Engineer: The target is ribonuclease P protein component 2 from an unclassified Theionarchaea, possibly just one domain of it.
Its sequence is: MTKKTQREKRRYILFELVCEETFKREEIVTGIWNSCLEFLGELGASRTSLWVHEYENKKGIVSCNTRSVDEIIMCLSLVHEIENRKAHIQVKGVSGTIKGLGRCYNGFCR
The starting binder, a minibinder of 83 residues, is: DFEFVILIIKSLRKFVKILKRKSKKKRPKELRKLAKDLKKRIKDIEKLVANSKDEKVVKAALKRLAKKVKRRLRRIRRANELQ

Here is the predicted structure of the unmutated complex.
Amino acid sequence: MTKKTQREKRRYILFELVCEETFKREEIVTGIWNSCLEFLGELGASRTSLWVHEYENKKGIVSCNTRSVDEIIMCLSLVHEIENRKAHIQVKGVSGTIKGLGRCYNGFCR
Amino acid sequence: DFEFVILIIKSLRKFVKILKRKSKKKRPKELRKLAKDLKKRIKDIEKLVANSKDEKVVKAALKRLAKKVKRRLRRIRRANELQ
């Protein structure tokens, strides 16, 4: 028996970076992964299926499986530095689709 | 200066609101209890910021809080998966 068609649903998280400096996308990816490794551990971080989709102009989109969304939001909220420079990540919205994030700017308060 | 710690505290307050909203939809009483406890712990950290002036002490407290929240989130997730 093969596995079921879709074994996990995704959640998409819109975030905004608060920082004085400019970062490359890869530096943001590394910073987010480092927070997940620190607080969730290596196995816990890998089980989130975390993926950084976009980052431009201090805004970005990450995805994860639905069961991990709260842990990812916490890890993002705890960021205080990226590449040893001060930075913070603010969660701006959560949606089941990337299109839904366009309507969810500031929407996680809904 | 504590500027980024204050931003973290603000972000954690938003996280509490997310947990409260989820507890209304998915109804694990454990999420509501976690949100209330986290709100209380955030107030303790705010007092520590006011009294300590040492960013390292506050960062250590945040790390301990994060580990406790992670463990509780894992227990809530496992209980929901068993239902």
Where does it sit?

Analyst: Its first and third helices lie across a hydrophobic patch formed by the target's F39, L40, I73, M74 and L78. The target's acidic D70 and E71 border one side, and its H80 and the strand carrying H88 border the other. Nothing here is measured in a lab: every structure and effect is a computed prediction.

Engineer: The first mutation is R74->L, in the binder's third helix. What happens?

Analyst: Predicted affinity falls. Arginine hydrogen bonds to the backbone of target L40, whereas leucine only grazes target E71. A hydrocarbon side chain probably suits this polar edge poorly, and the parent sequence stays as it is.

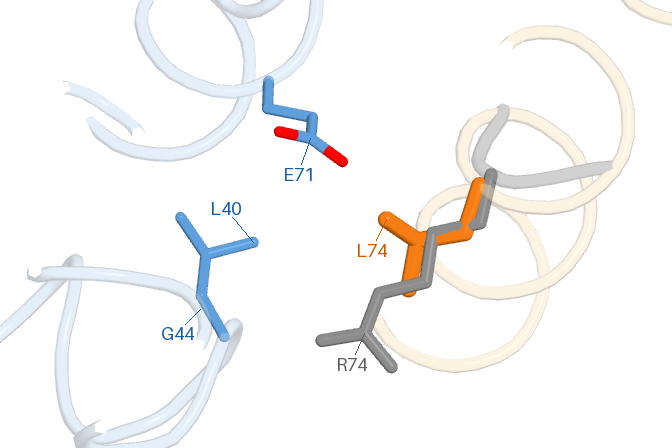
R74->L beside target L40, G44 and E71, with the old side chain gray, the new one orange and target residues blue. In every panel, a dashed line is a polar contact in that particular model; only those that persist from model to model count as bonds in the text.

Engineer: What about R77->P, a turn further along?

Analyst: That is predicted to be very damaging. Arginine lies against target R67 and forms a salt bridge with target E71, while proline holds no lasting contact. Proline also lacks the backbone NH that a helix relies on, so distortion may add to the cost of the lost charge pair.

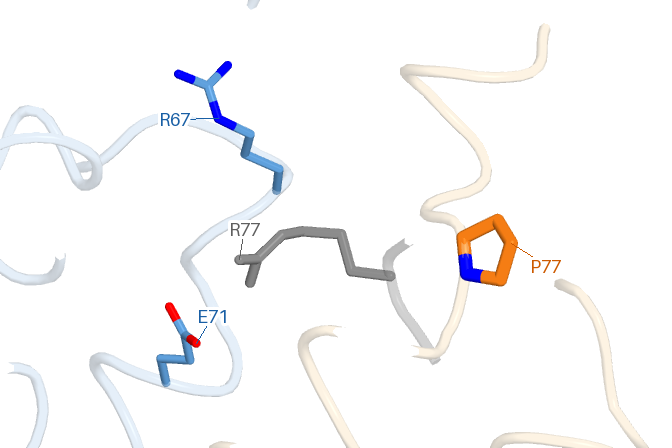
R77->P with target R67 and E71.

Engineer: How does D1->S/L7->F fare?

Analyst: The modelled interaction gets much weaker, and the binder can no longer be placed reliably. In the parent sequence, D1 sits in a loop and merely brushes target K86. L7, in the first helix, rests on target V18 and H88 and makes a backbone hydrogen bond to H88. A rigid ring might crowd that spot, but with paired mutations and an uncertain pose, the cause stays open.

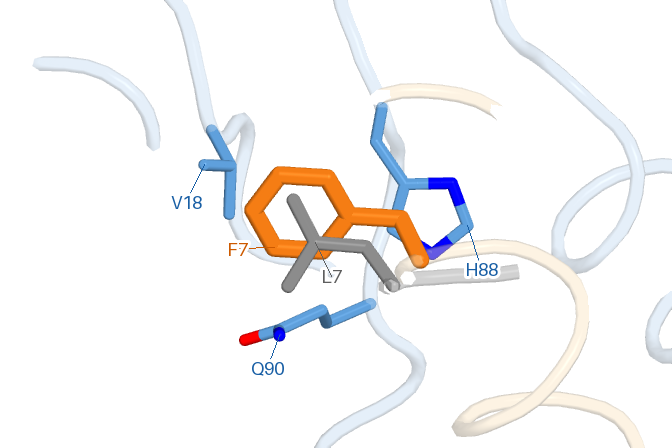
L7->F laid onto the earlier design's pose, with target V18, H88 and Q90.

Engineer: And K70->L, in the third helix?

Analyst: It is predicted to be advantageous, and becomes the parent sequence. Lysine touches only target L40, but leucine nestles among target F39, L40, E71 and M74. Those surroundings are mostly hydrophobic, so they likely favor burying a nonpolar side chain over a charged one. Nearby, binder A66 gains target L78, binder L12 switches from L78 to target M74, and binder R74 gives up its bond to target L40.

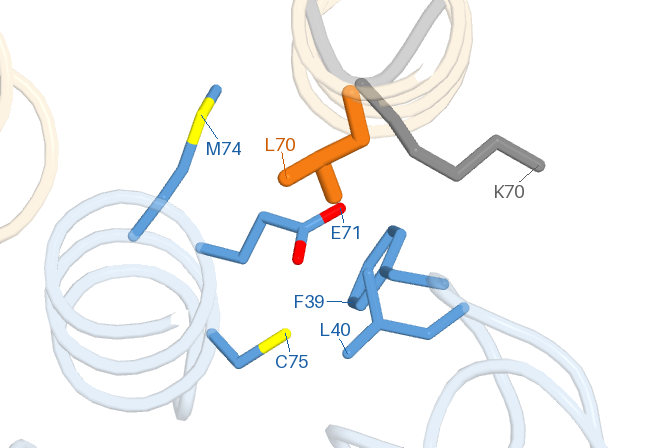
K70->L among target F39, L40, E71, M74 and C75.

Engineer: What does F15->E do in the first helix?

Analyst: Predicted affinity falls sharply, so it is dropped. The phenyl ring covers target D70, I73 and M74. Glutamate loses that packing and puts a negative charge near D70, which probably repels it. Other contacts along the helix go too, including binder I18 against target I73.

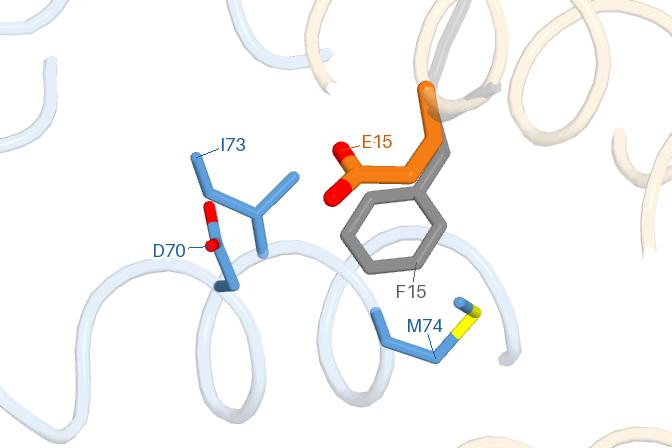
F15->E with target D70, I73 and M74.

Engineer: Next is I18->H, one turn on.

Analyst: The modelled interaction gets stronger, and this design is the new parent sequence. Histidine keeps isoleucine's contact with target I73 and adds a hydrogen bond to target D70. A ring that can both pack and donate a hydrogen bond seems suited to the border between hydrophobic and acidic surface. Binder R74 also gains a salt bridge with target E71.

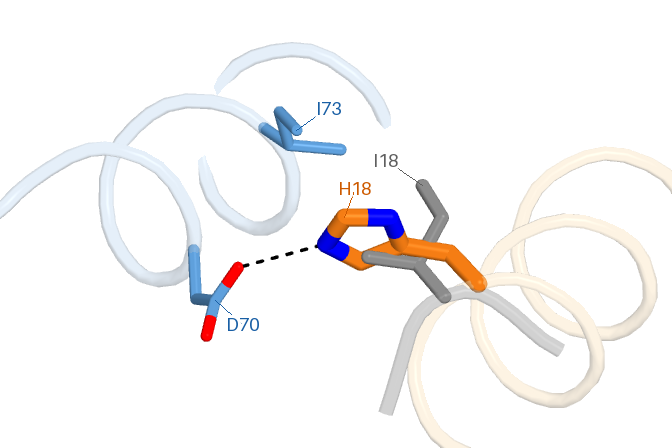
I18->H beside target D70 and I73.

Engineer: What comes of L19->G/A66->E?

Analyst: The pair is predicted to be highly damaging. Binder L19 only skims target D70, and glycine makes no stable contact. At binder position 66, alanine sits against target F39 and L78; glutamate keeps L78 and hydrogen bonds to target H80, but leaves F39. The pose shifts, and binder H18 and K22 lose contacts with target D70. Glycine may loosen the first helix, or glutamate may fit badly in the third, but this design cannot separate the two.

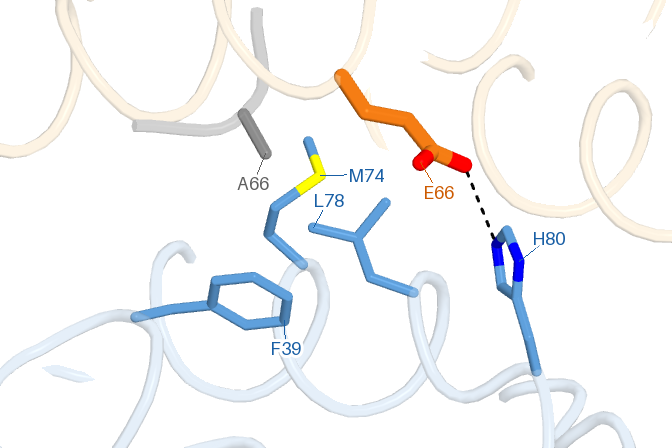
A66->E with target F39, M74, L78 and H80.

Engineer: How about K67->M?

Analyst: It is predicted to be tolerated, with no clear gain, so the parent sequence keeps lysine. Both side chains lean on target F39. That contact presumably needs only a flexible nonpolar stretch, which lysine's stem already supplies.

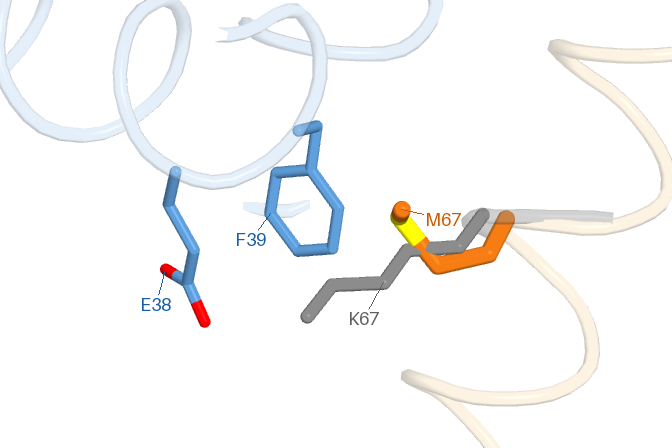
K67->M next to target E38 and F39.

Engineer: What happens with A66->Q alone?

Analyst: Predicted affinity drops a long way. Glutamine touches target M74 and L78, giving up alanine's contact with target F39. Binder L7 loses its backbone bond to target H88, and binder I8 and S11 leave target L78 and S77. New contacts elsewhere, including a salt bridge from binder E81 to target R67, do not compensate. A long polar side chain seems to disturb the seating of both helices, which would fit the glutamate design too.

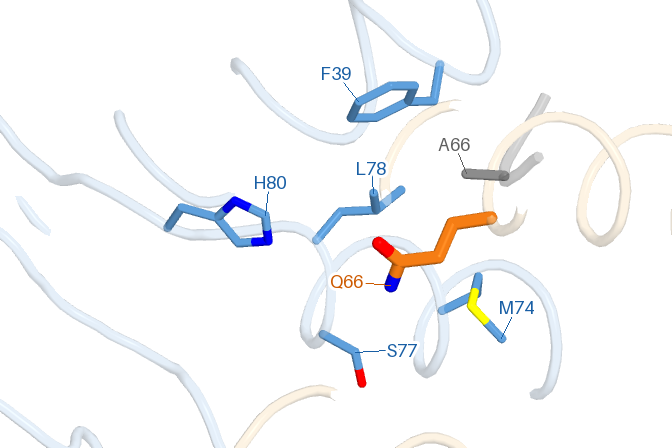
A66->Q with target F39, M74, S77, L78 and H80.

Engineer: And F4->N/L19->M, both in the first helix?

Analyst: The modelled interaction weakens, and neither is kept. Binder F4 spreads over target K86, A87 and H88, and asparagine trades this for a hydrogen bond to the backbone of target H80. Methionine at 19 finds no consistent partner, and the salt bridge from binder R74 to target E71 disappears. Losing the ring is a plausible cause, though its effect is not isolated.

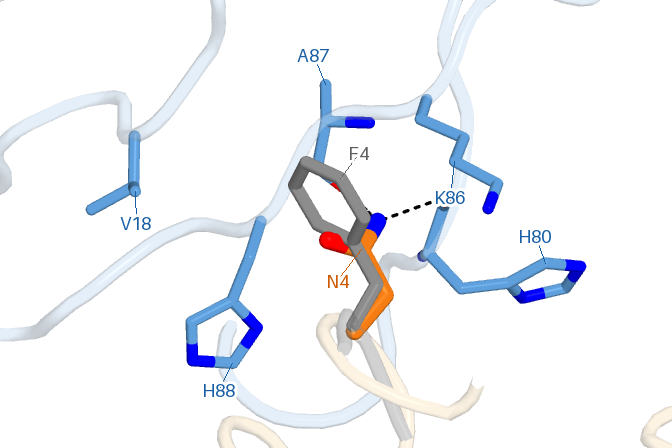
F4->N with target V18, H80, K86, A87 and H88.

Engineer: What is the effect of L12->V?

Analyst: This mutation is predicted to be damaging. Leucine in the first helix reaches across to target M74, while the shorter valine hardly meets it. Valine probably leaves a gap in the hydrophobic packing, and its branching close to the backbone is also less favorable in a helix.

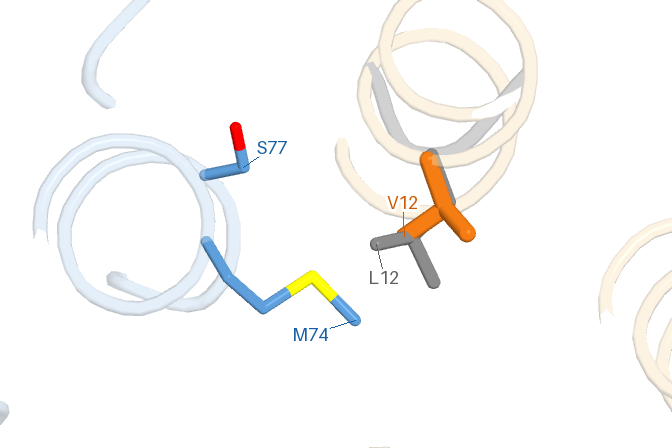
L12->V near target M74 and S77.

Engineer: Then K26->A/K59->Y?

Analyst: Predicted affinity rises, and both mutations enter the parent sequence. Binder position 26 has no regular target contact before or after. At 59, in the third helix, tyrosine keeps lysine's packing against target H80 and adds a hydrogen bond to the backbone of target L78. Binder E55 gains a salt bridge with target K86, although binder I8, S11 and H18 lose contact with target L78, S77 and I73, respectively. The contacts point toward tyrosine, but alanine could contribute by stabilizing its helix.

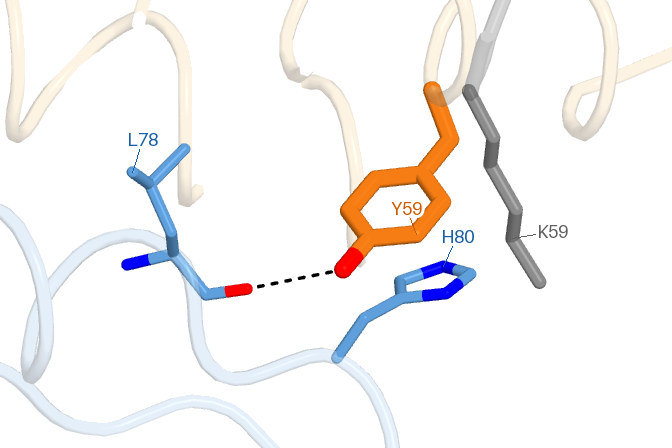
K59->Y beside target L78 and H80.

Engineer: What does Y59->N do from there?

Analyst: It weakens the modelled interaction, so tyrosine stays. Asparagine loses the bond to the target L78 backbone and scarcely reaches target H80. Binder I8 and S11 recover their earlier contacts, but that does not make up the difference. With A26 unchanged, this suggests that tyrosine's reach and ring matter in their own right.

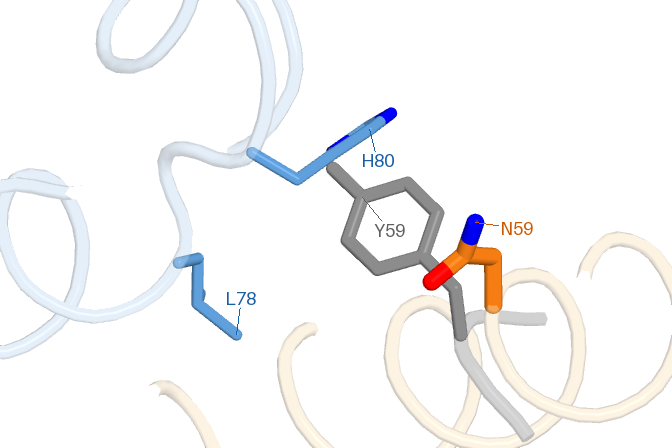
Y59->N beside target L78 and H80.

Engineer: How does F15->Q/H18->I turn out?

Analyst: Together they lower predicted affinity. Glutamine at 15 still touches target M74 and hydrogen bonds to the backbone of target D70, but loses the ring's packing on D70 and target I73. Isoleucine at 18 cannot make histidine's hydrogen bond and only brushes D70. Earlier designs favor both original residues, so either mutation may be responsible.

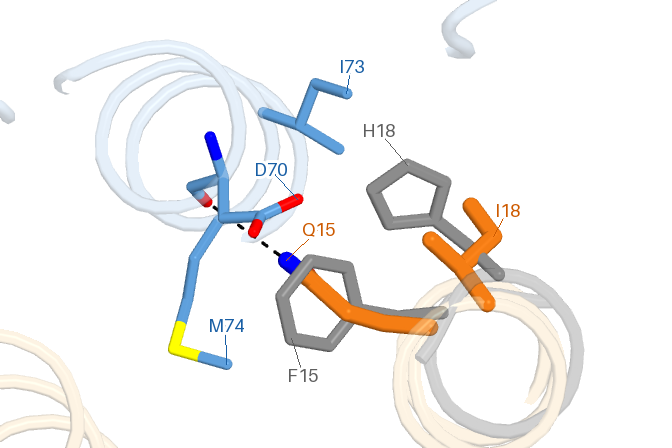
F15->Q/H18->I with target D70, I73 and M74.

Engineer: What about F4->W?

Analyst: Predicted affinity is essentially unchanged, and phenylalanine remains. Tryptophan keeps the contacts with target K86, A87 and H88 and extends to target V18, C19, E20 and H80. There seems to be room for a larger ring, but the contacts do not explain why the wider footprint brings no gain.

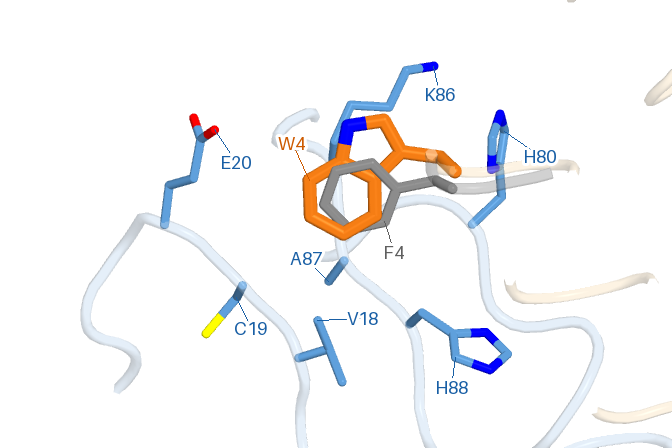
F4->W among target V18, C19, E20, H80, K86, A87 and H88.

Engineer: And L7->Q?

Analyst: The predicted interaction is weaker. Glutamine retains the packing and backbone bond with target H88 and adds a hydrogen bond to target Q90, but loses target V18. The new polar contact apparently does not repay the lost hydrophobic one. Taken with the design containing phenylalanine here, this suggests that both shape and nonpolar character count.

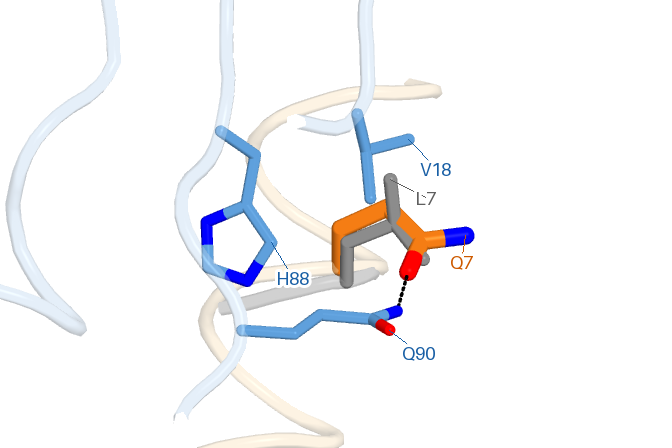
L7->Q with target V18, H88 and Q90.

Engineer: What happens with R74->K?

Analyst: It is predicted to be tolerated, and the parent sequence keeps arginine. The salt bridge with target E71 fades to a glancing contact, so that particular bridge looks dispensable. Since leucine fares worse here in an earlier background, a positive or at least polar side chain may be what this position needs.

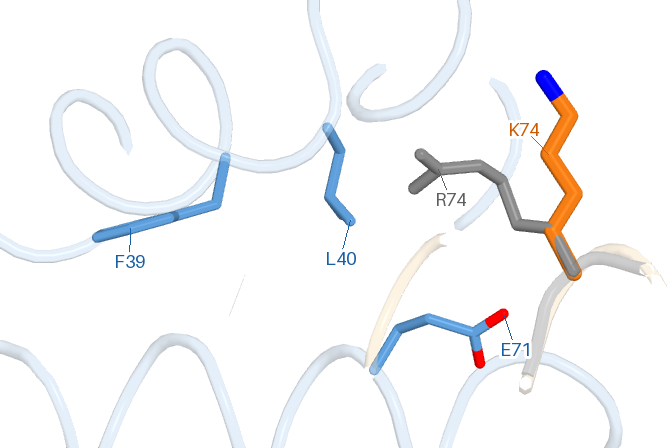
R74->K near target F39, L40 and E71.

Engineer: And E55->D, in the third helix?

Analyst: The modelled interaction holds about level, so glutamate stays. The shorter aspartate keeps the salt bridge with target K86 and loses the hydrogen bond to target H80, which therefore seems to contribute little.

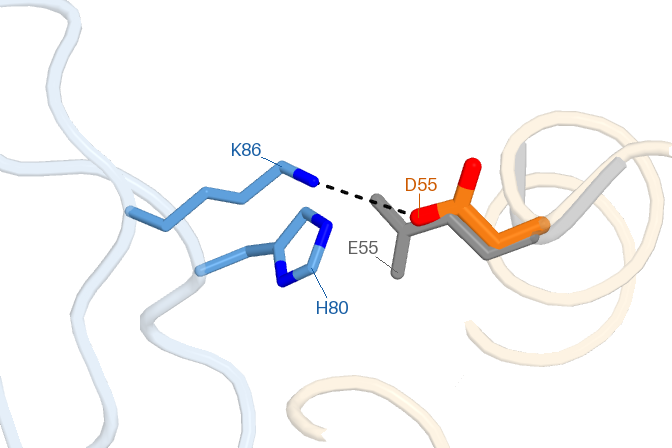
E55->D with target H80 and K86.

Engineer: Which design is best overall?

Analyst: The one carrying I18->H/K26->A/K59->Y/K70->L. Its predicted affinity is far above that of the start, and its interface is modelled with confidence.
Its sequence is: DFEFVILIIKSLRKFVKHLKRKSKKARPKELRKLAKDLKKRIKDIEKLVANSKDEKVVYAALKRLAKKVLRRLRRIRRANELQ

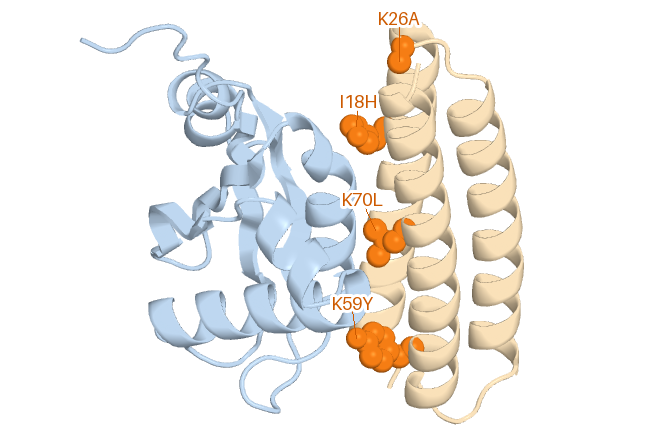
The final complex, with the target pale blue, the binder pale orange and the side chains that differ from the start as orange spheres.

Engineer: So what does this target want from a binder?

Analyst: The predictions favor a snug hydrophobic center around target F39, L40, I73, M74 and L78. On the binder, that means leucine at 70 and 12, an aromatic ring at 15 and a small alanine at 66. Against the target's H88 strand, they favor leucine at binder position 7 and phenylalanine or tryptophan at 4.

At the rim, they favor histidine at binder position 18 to bond with target D70, and tyrosine at 59 to reach target H80 and the L78 backbone. Near target E71, arginine suits binder position 77, though it is compared only with proline, and either arginine or lysine serves at 74. Binder position 55 accepts either acidic residue opposite target K86, and 67 accepts lysine or methionine.

The predictions argue against an acid at binder position 15, long polar side chains at 66, shorter ones at 12 or 59, leucine at 74 and proline at 77. They also discourage trading hydrophobic packing for a hydrogen bond, as at position 7. In the favored designs, the new hydrogen bonds at 18 and 59 first appear with the side chain's packing still in place.